Mutating a nanobody against an Acinetobacter HIRAN domain-containing protein

Target, the HIRAN domain-containing protein: MVDIVGEQSYQANLRKIAGPKQEKSKYVEVMARVVSEPFNAYDKNAVKIEINGLTVGYLSRNDAKLLAGKVINKTVPALINGGWLDNDSEGSYGVKLGIQSLNELI

Starting nanobody, numbered sequentially rather than by an antibody scheme: QVQLQESGGGLVQAGGSLRLSCAGSGRTSSISVMAWFRQAPGKEREFVSSIYWSSGDTVYRDSVKGRFTIARDNAANAVYLQMNSLKPEDTAVYYCAANTYYRDRIYWGQGTQVTVSS

The two are predicted to dock like this:
Amino acid sequence: MVDIVGEQSYQANLRKIAGPKQEKSKYVEVMARVVSEPFNAYDKNAVKIEINGLTVGYLSRNDAKLLAGKVINKTVPALINGGWLDNDSEGSYGVKLGIQSLNELI
Amino acid sequence: QVQLQESGGGLVQAGGSLRLSCAGSGRTSSISVMAWFRQAPGKEREFVSSIYWSSGDTVYRDSVKGRFTIARDNAANAVYLQMNSLKPEDTAVYYCAANTYYRDRIYWGQGTQVTVSS
Repeated sequence: MVDIVGEQSYQANLRKIAGPKQEKSKYVEVMARVVSEPFNAYDKNAVKIEINGLTVGYLSRNDAKLLAGKVINKTVPALINGGWLDNDSEGSYGVKLGIQSLNELI
Repeated sequence: QVQLQESGGGLVQAGGSLRLSCAGSGRTSSISVMAWFRQAPGKEREFVSSIYWSSGDTVYRDSVKGRFTIARDNAANAVYLQMNSLKPEDTAVYYCAANTYYRDRIYWGQGTQVTVSS
């Protein structure tokens, strides 16, 4: 599975998709859209991850750079994990793409 | 819950056409996206096409663009995949999949076989 980044900025979206935090970490299987964002102000190679029309993060800059020059628009399986809350700790929601390698996005 | 049932698979000569259908039942008003995936023997399941309910956007794997068309059925909670100019490499079991809004899981159909002979 491939990790994404930036989920911290989209925790409200992930809560809407996966439900409120629980004692156990989430294990929610979804389909995600992986889509190039060529007019991104911070990185012209940015590749956005959406679930149910909501942004949940991006490919890392290193992973996006490996796909530079390609237009990505794919739907892939994904897993939402994390999102726990117990007496001792709290974890953020995270997202993993259900692909073996970045080549599956081409 | 959502149940999905595919139909329309079969045997076809290269260059021919087939239309797959995926009918949803249950809580279909909550569907956010429906998609087609396929899996050939000894290969990993791969994305074919998707359609997003809210925007109407369609997405295709590059190797099927211009040959396959995904569309919603206006009269039913269903999608179809029109497959034209079929090639032997399109041979696979085709699966329908759906997400719903909120508390999502991927719902999968049982699959329908498409065989393209040369």

Every structure here was predicted, and every verdict on binding was computed from those structures rather than measured.

Step 1. Introducing Y102M produced no appreciable shift in predicted binding. Neither the binder's Tyr102, in CDR3, nor the methionine that replaced it made steady contact with the target, so the aromatic ring appeared dispensable. The starting sequence remained the working design.

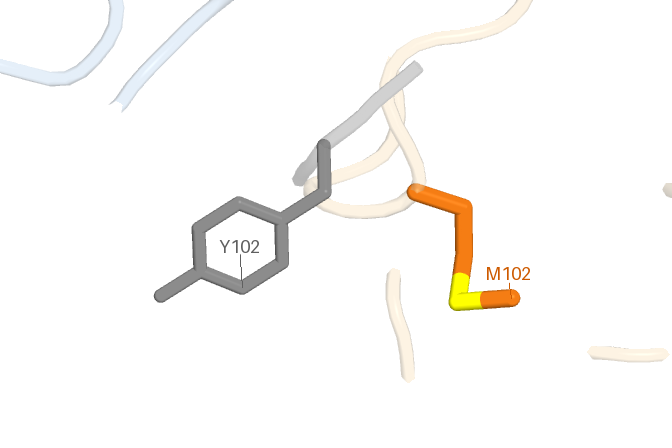
Y102M, with no target residue near enough to draw; close-ups show the old side chain in gray, the new in orange and target residues in blue. Each close-up shows one of several predicted models, with close polar atoms joined by dashes; some don't hold up in repeat predictions, and the text doesn't count them.

Step 2. Under S32A, the modelled interface became weaker. The binder's Ser32, in CDR1, had only grazed target Asn52, and the alanine variant could not be placed confidently. The lost hydroxyl may have supported that polar contact or the loop's shape, though so faint a contact explained little. Serine was kept.

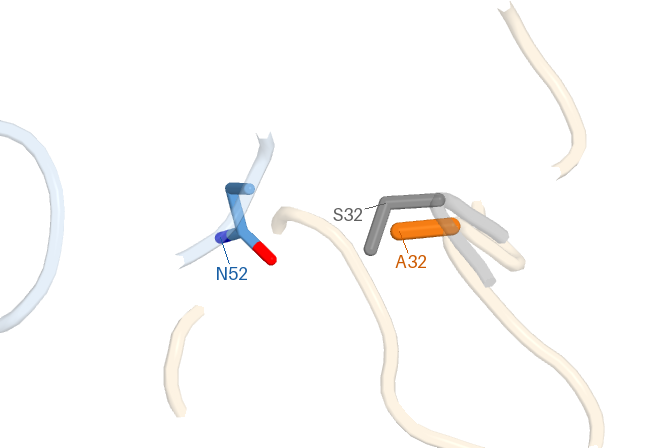
S32A beside target Asn52.

Step 3. Modeling suggested that, upon S50N, the binder lost much of its affinity. Its Ser50, in CDR2, had rested against target Thr75 and hydrogen-bonded to it, whereas the variant had no reliable pose. Asparagine can also form hydrogen bonds, but its larger amide probably did not fit a spacing suited to a hydroxyl. The mutation was dropped.

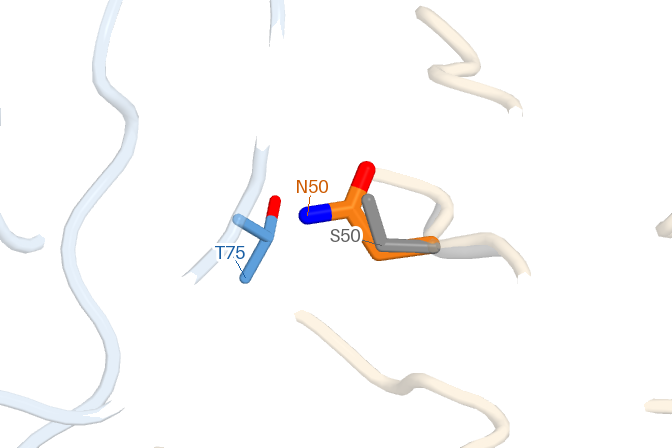
S50N with target Thr75.

Step 4. N99A greatly weakened predicted binding. The binder's Asn99, in CDR3, had lain against target Val30 and Met31 and hydrogen-bonded to the Met31 backbone. With alanine, no convincing complex emerged. A methyl group can neither reach as far nor form that bond, so an anchor to the target's strand was probably lost. Asparagine stayed.

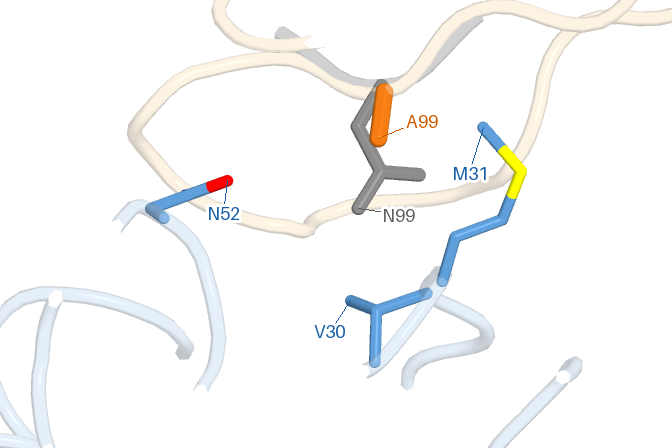
N99A with target Val30, Met31 and Asn52.

Step 5. Introducing D104W brought a steep decline in predicted binding. In CDR3, the binder's Asp104 had touched target Val30 and formed a hydrogen bond with Asn52. The tryptophan variant found no dependable position on the target. Its bulky indole may have crowded the site while also removing a good hydrogen-bond acceptor, and it was discarded.

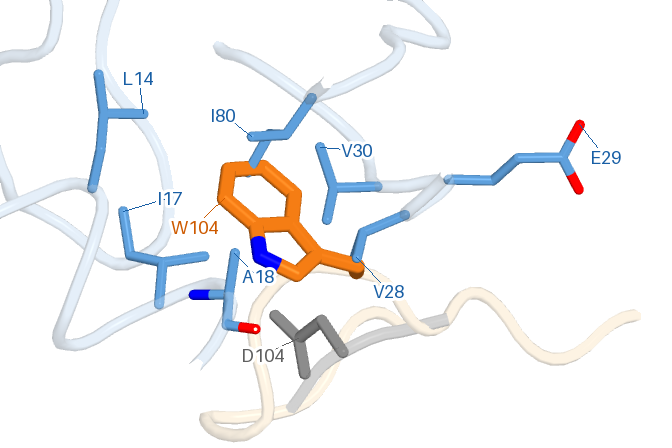
D104W among target residues including Ile17, Val28, Glu29 and Val30.

Step 6. Under Y101I, the computed interface became much weaker. The binder's Tyr101, also in CDR3, had merely brushed target Asn52, yet isoleucine left the pose uncertain. The contacts did not account for so large an effect; a β-branched residue may have altered the loop's conformation. Tyrosine was retained.

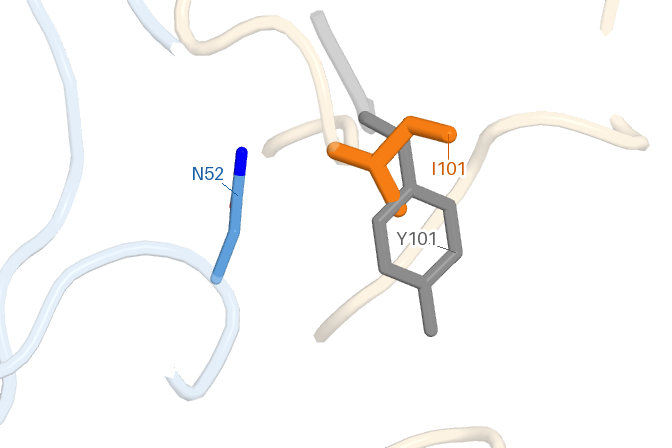
Y101I beside target Asn52.

Step 7. Modeling suggested that, upon Y102Q, the binder's affinity fell sharply. Its Tyr102 had no steady target contact to lose, but the glutamine variant lacked a trustworthy pose. Since methionine had been tolerated, this CDR3 position might prefer a less polar side chain, for reasons the contacts did not reveal. The working design was unchanged.

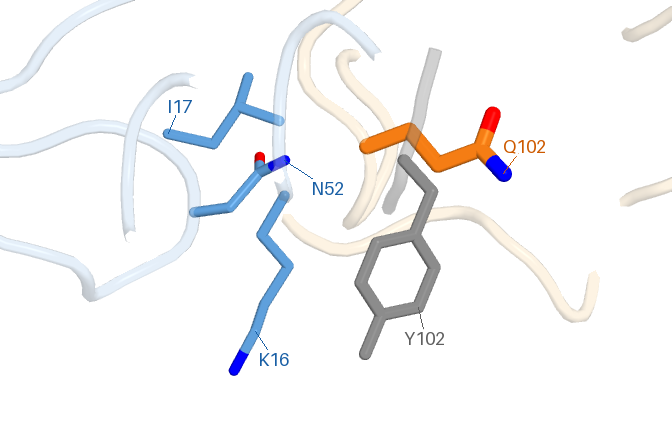
Y102Q with target Lys16, Ile17 and Asn52.

Step 8. V59A greatly strengthened predicted binding. The binder's Val59, in CDR2, had pressed against target Asn73 and Lys74, while alanine touched only Asn73. New contacts appeared nearby: binder Asp57 packed against target Arg33, the backbone of binder Tyr60 hydrogen-bonded to target Lys74, and binder Asp62 met the target's Ile106. Trimming the branched side chain plausibly let this part of the nanobody settle more closely. The variant became the working design.

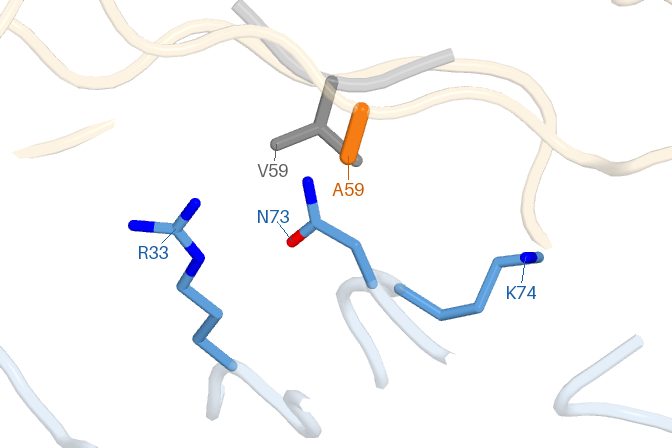
V59A with target Arg33, Asn73 and Lys74.

Step 9. Introducing A97Y led to a large drop in predicted binding. The binder's Ala97, at the base of CDR3, had been one of several residues surrounding target Met31. With tyrosine there, the complex could not be modelled confidently. The ring probably took up space that the methionine needed, and alanine was kept.

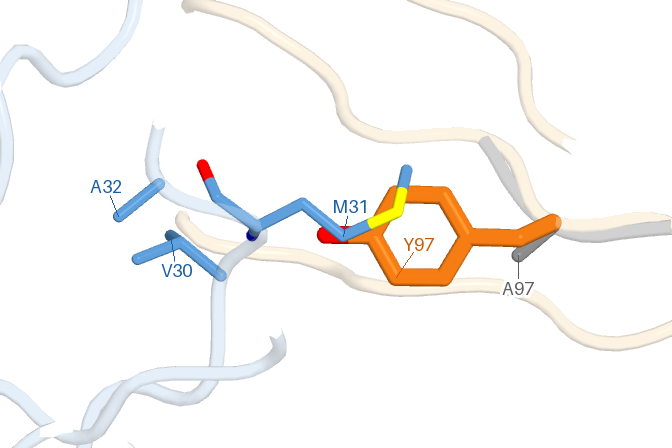
A97Y with target Val30, Met31 and Ala32.

Step 10. Under I106L, the predicted interface became far weaker. The binder's Ile106, in CDR3, had nestled against target Glu29, Val30, Met31 and Pro77, with a backbone-to-backbone hydrogen bond to Glu29. The leucine variant had no credible pose. Because the two residues are isomers, shape seemed the likely cause: β-branched isoleucine fills space differently and favors an extended backbone. The mutation was rejected.

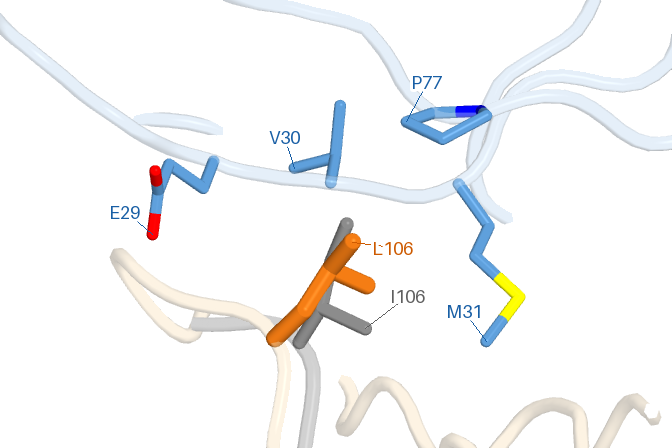
I106L with target Glu29, Val30, Met31 and Pro77.

Step 11. Modeling suggested that, upon R103E, the binder lost a great deal of affinity. Its Arg103, in CDR3, had lain against target Ala18 and Gly19, and glutamate gave no settled pose. No salt bridge had been involved, so the shorter reach or the reversed charge beside binder Asp104 could have been responsible. Arginine remained.

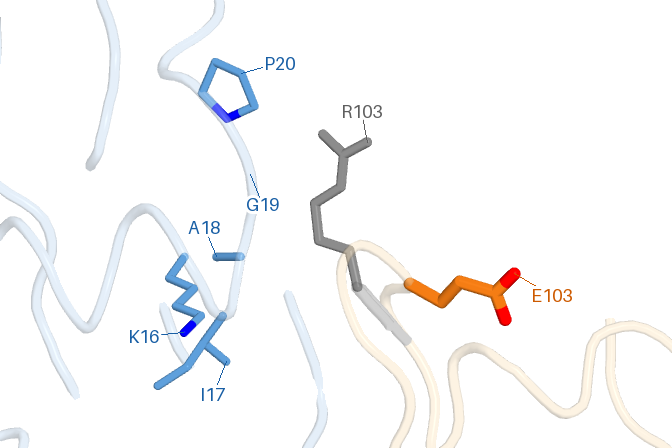
R103E near target residues Lys16 through Pro20.

Step 12. D57Y severely weakened predicted binding. The binder's Asp57, in CDR2, had both packed against target Arg33 and formed a salt bridge with it. The tyrosine variant could not be positioned reliably. Although an aromatic ring can stack on arginine, it apparently could not replace a compact negative charge here. Aspartate was kept.

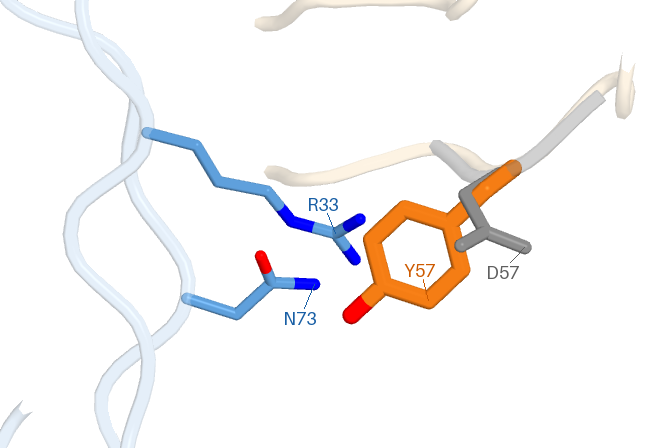
D57Y with target Arg33 and Asn73.

Step 13. Introducing V33D caused a large decline in predicted binding. In the working design, the binder's Val33, in CDR1, made only light contact with target Met31, and aspartate left the binding mode unresolved. A carboxylate beside that nonpolar side chain would probably shed water without gaining a partner. The mutation was not adopted.

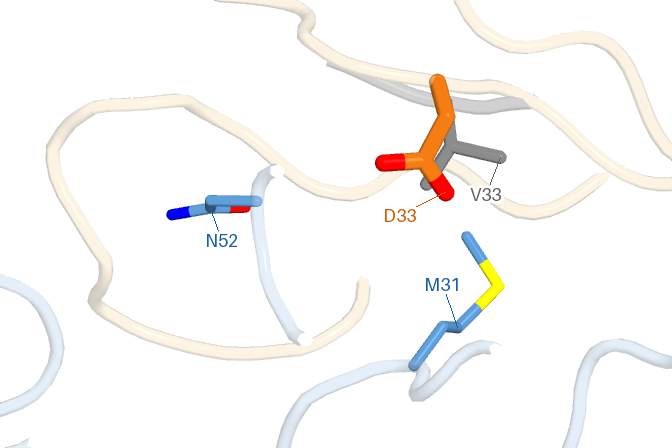
V33D with target Met31 and Asn52.

Step 14. Under D57G, the modelled interface became much weaker. Glycine removed the side chain through which binder Asp57 had packed and paired with target Arg33, and no dependable pose remained. Since both a large and a minimal replacement had fared badly, the missing carboxylate was the simplest shared explanation. The working design stood.

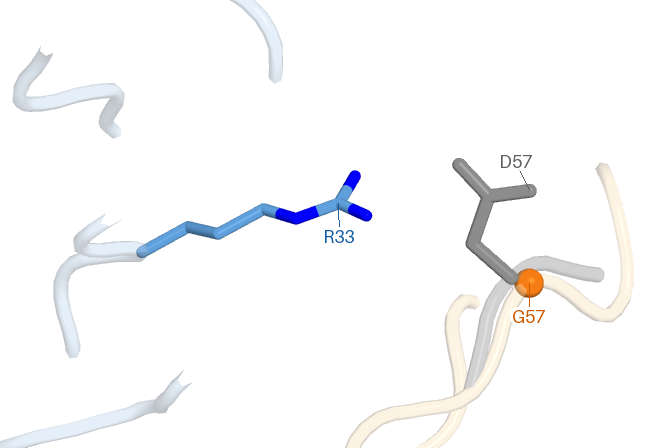
D57G beside target Arg33.

Step 15. Modeling suggested that, upon T100Y, the binder gained affinity. The backbone of its Thr100, in CDR3, had hydrogen-bonded to target Asn52, whereas tyrosine made no steady target contact. Elsewhere, binder Asp104 gained a backbone-to-backbone hydrogen bond with target Glu29. Lost were the contacts of binder Glu44, Tyr60 and Asp62 with target Gln100, Lys74 and Ile106, respectively. The benefit was presumably indirect, perhaps a better alignment of CDR3 with the target's strand, though the contacts did not settle this. The variant, carrying V59A and T100Y, became the working design.

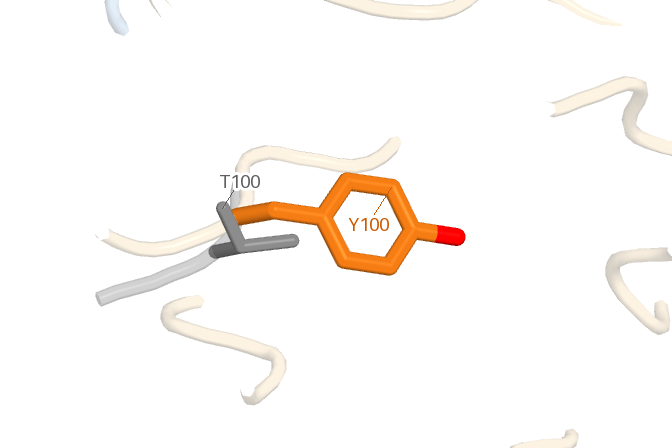
T100Y, with no target residue near enough to draw.

Step 16. I106H greatly weakened predicted binding. The binder's Ile106 had still been seated against target Glu29, Val30, Met31 and Pro77, and histidine yielded no convincing complex. A flat, polar ring probably matched this largely nonpolar patch poorly. Together with the leucine result, this suggested a need for isoleucine's particular shape, and it was retained.

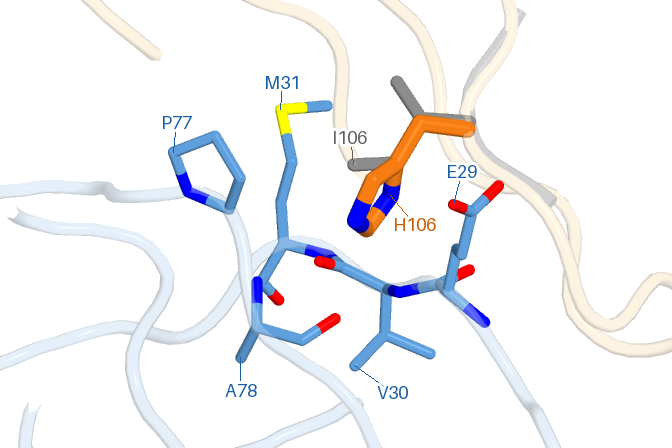
I106H with target Glu29, Val30, Met31, Pro77 and Ala78.

Step 17. Introducing D57Q produced a decline in predicted binding. Glutamine hydrogen-bonded to target Arg33 but lost the salt bridge and packing of binder Asp57, while binder Tyr52 gained a hydrogen bond to the Arg33 backbone. The penalty was milder than tyrosine or glycine had incurred in the previous working design, suggesting that a neutral polar partner partly substituted for the charge. Aspartate stayed.

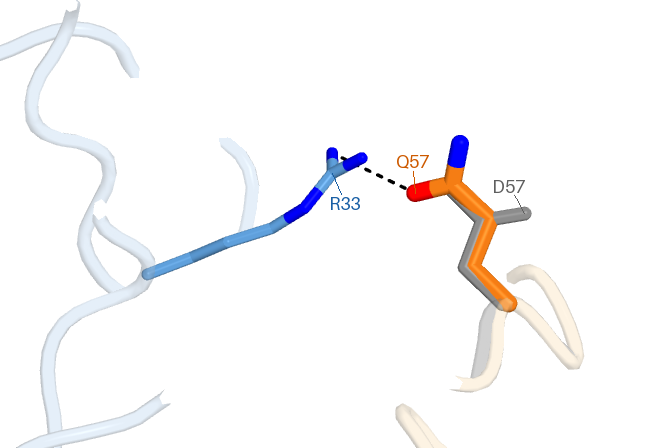
D57Q beside target Arg33.

Step 18. Under V33F, the computed interface became far weaker. The binder's Val33 had been packed against target Met31, and the phenylalanine variant had no reliable pose. The ring was nonpolar but probably too large. With aspartate also disfavored, the position seemed to need a side chain both small and hydrophobic, so valine was kept.

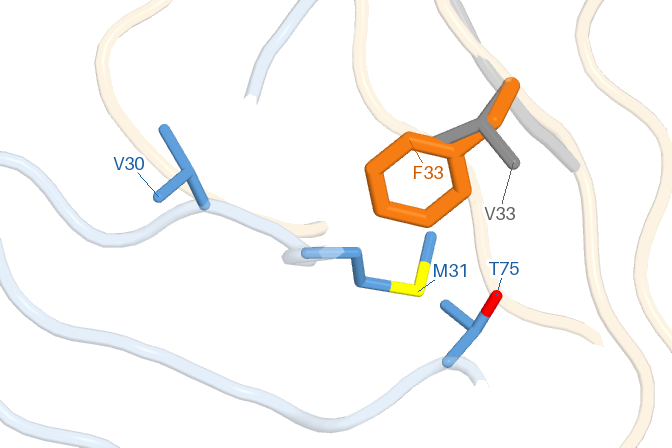
V33F with target Val30, Met31 and Thr75.

Step 19. Modeling suggested that, upon N99D, the binder lost much of its affinity. Its Asn99 had kept its packing on target Val30 and Met31 and its hydrogen bond to the Met31 backbone, but the aspartate variant could not be placed confidently. Aspartate has nearly the same shape, yet adds a charge and, like alanine, lacks a side-chain donor. The amide therefore seemed important, and the mutation was discarded.

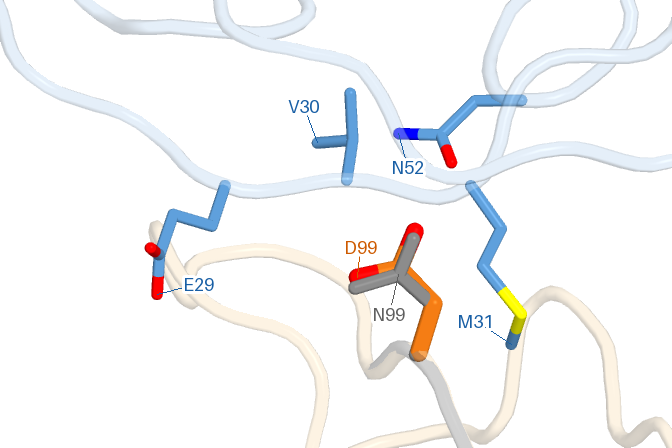
N99D with target Glu29, Val30, Met31 and Asn52.

The best design was the one from step 15, combining V59A and T100Y. Its interface was modelled with confidence, and its predicted binding was far better than that of the starting nanobody.

Final sequence: QVQLQESGGGLVQAGGSLRLSCAGSGRTSSISVMAWFRQAPGKEREFVSSIYWSSGDTAYRDSVKGRFTIARDNAANAVYLQMNSLKPEDTAVYYCAANYYYRDRIYWGQGTQVTVSS

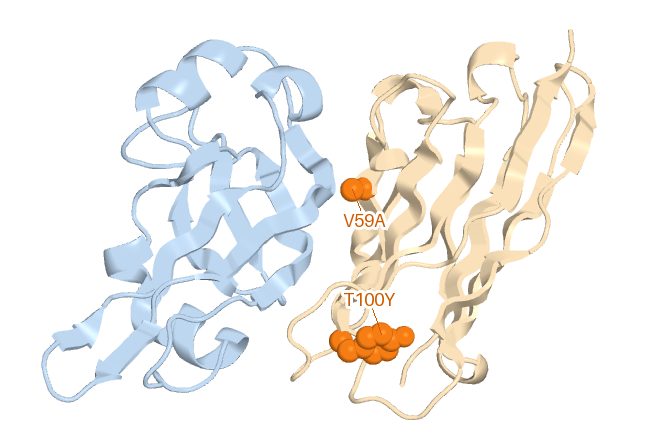
The final complex, with the target in pale blue, the binder in pale orange and the side chains that differ from the start as orange spheres.

For this target, the predictions favored a close, largely nonpolar fit around Met31 and neighboring Val30 and Pro77. The binder supplied it through Val33, Ala35, Phe37, Ala97 and Ile106, although Ala35 and Phe37 were never varied. Positions 33 and 97 appeared to need small nonpolar side chains, and position 106 specifically isoleucine.

Around that center, the models preferred well-matched polar partners on the binder: the Asn99 amide for the target's Met31 backbone, the Ser50 hydroxyl for target Thr75, and the Asp57 charge for target Arg33. Binder Ser32 and Tyr101 met target Asn52 in the final model, while binder Asp104 formed a backbone hydrogen bond with target Glu29. The predicted gains came from a smaller residue at binder position 59, facing target Asn73, and from a tyrosine at position 100 that seemed to act indirectly.

The predictions argued against bulky rings at binder positions 33, 57, 97 and 104, against negative charge at 33, 99 and 103, and against assuming that a similar side chain, or a position with little target contact, was a safe choice.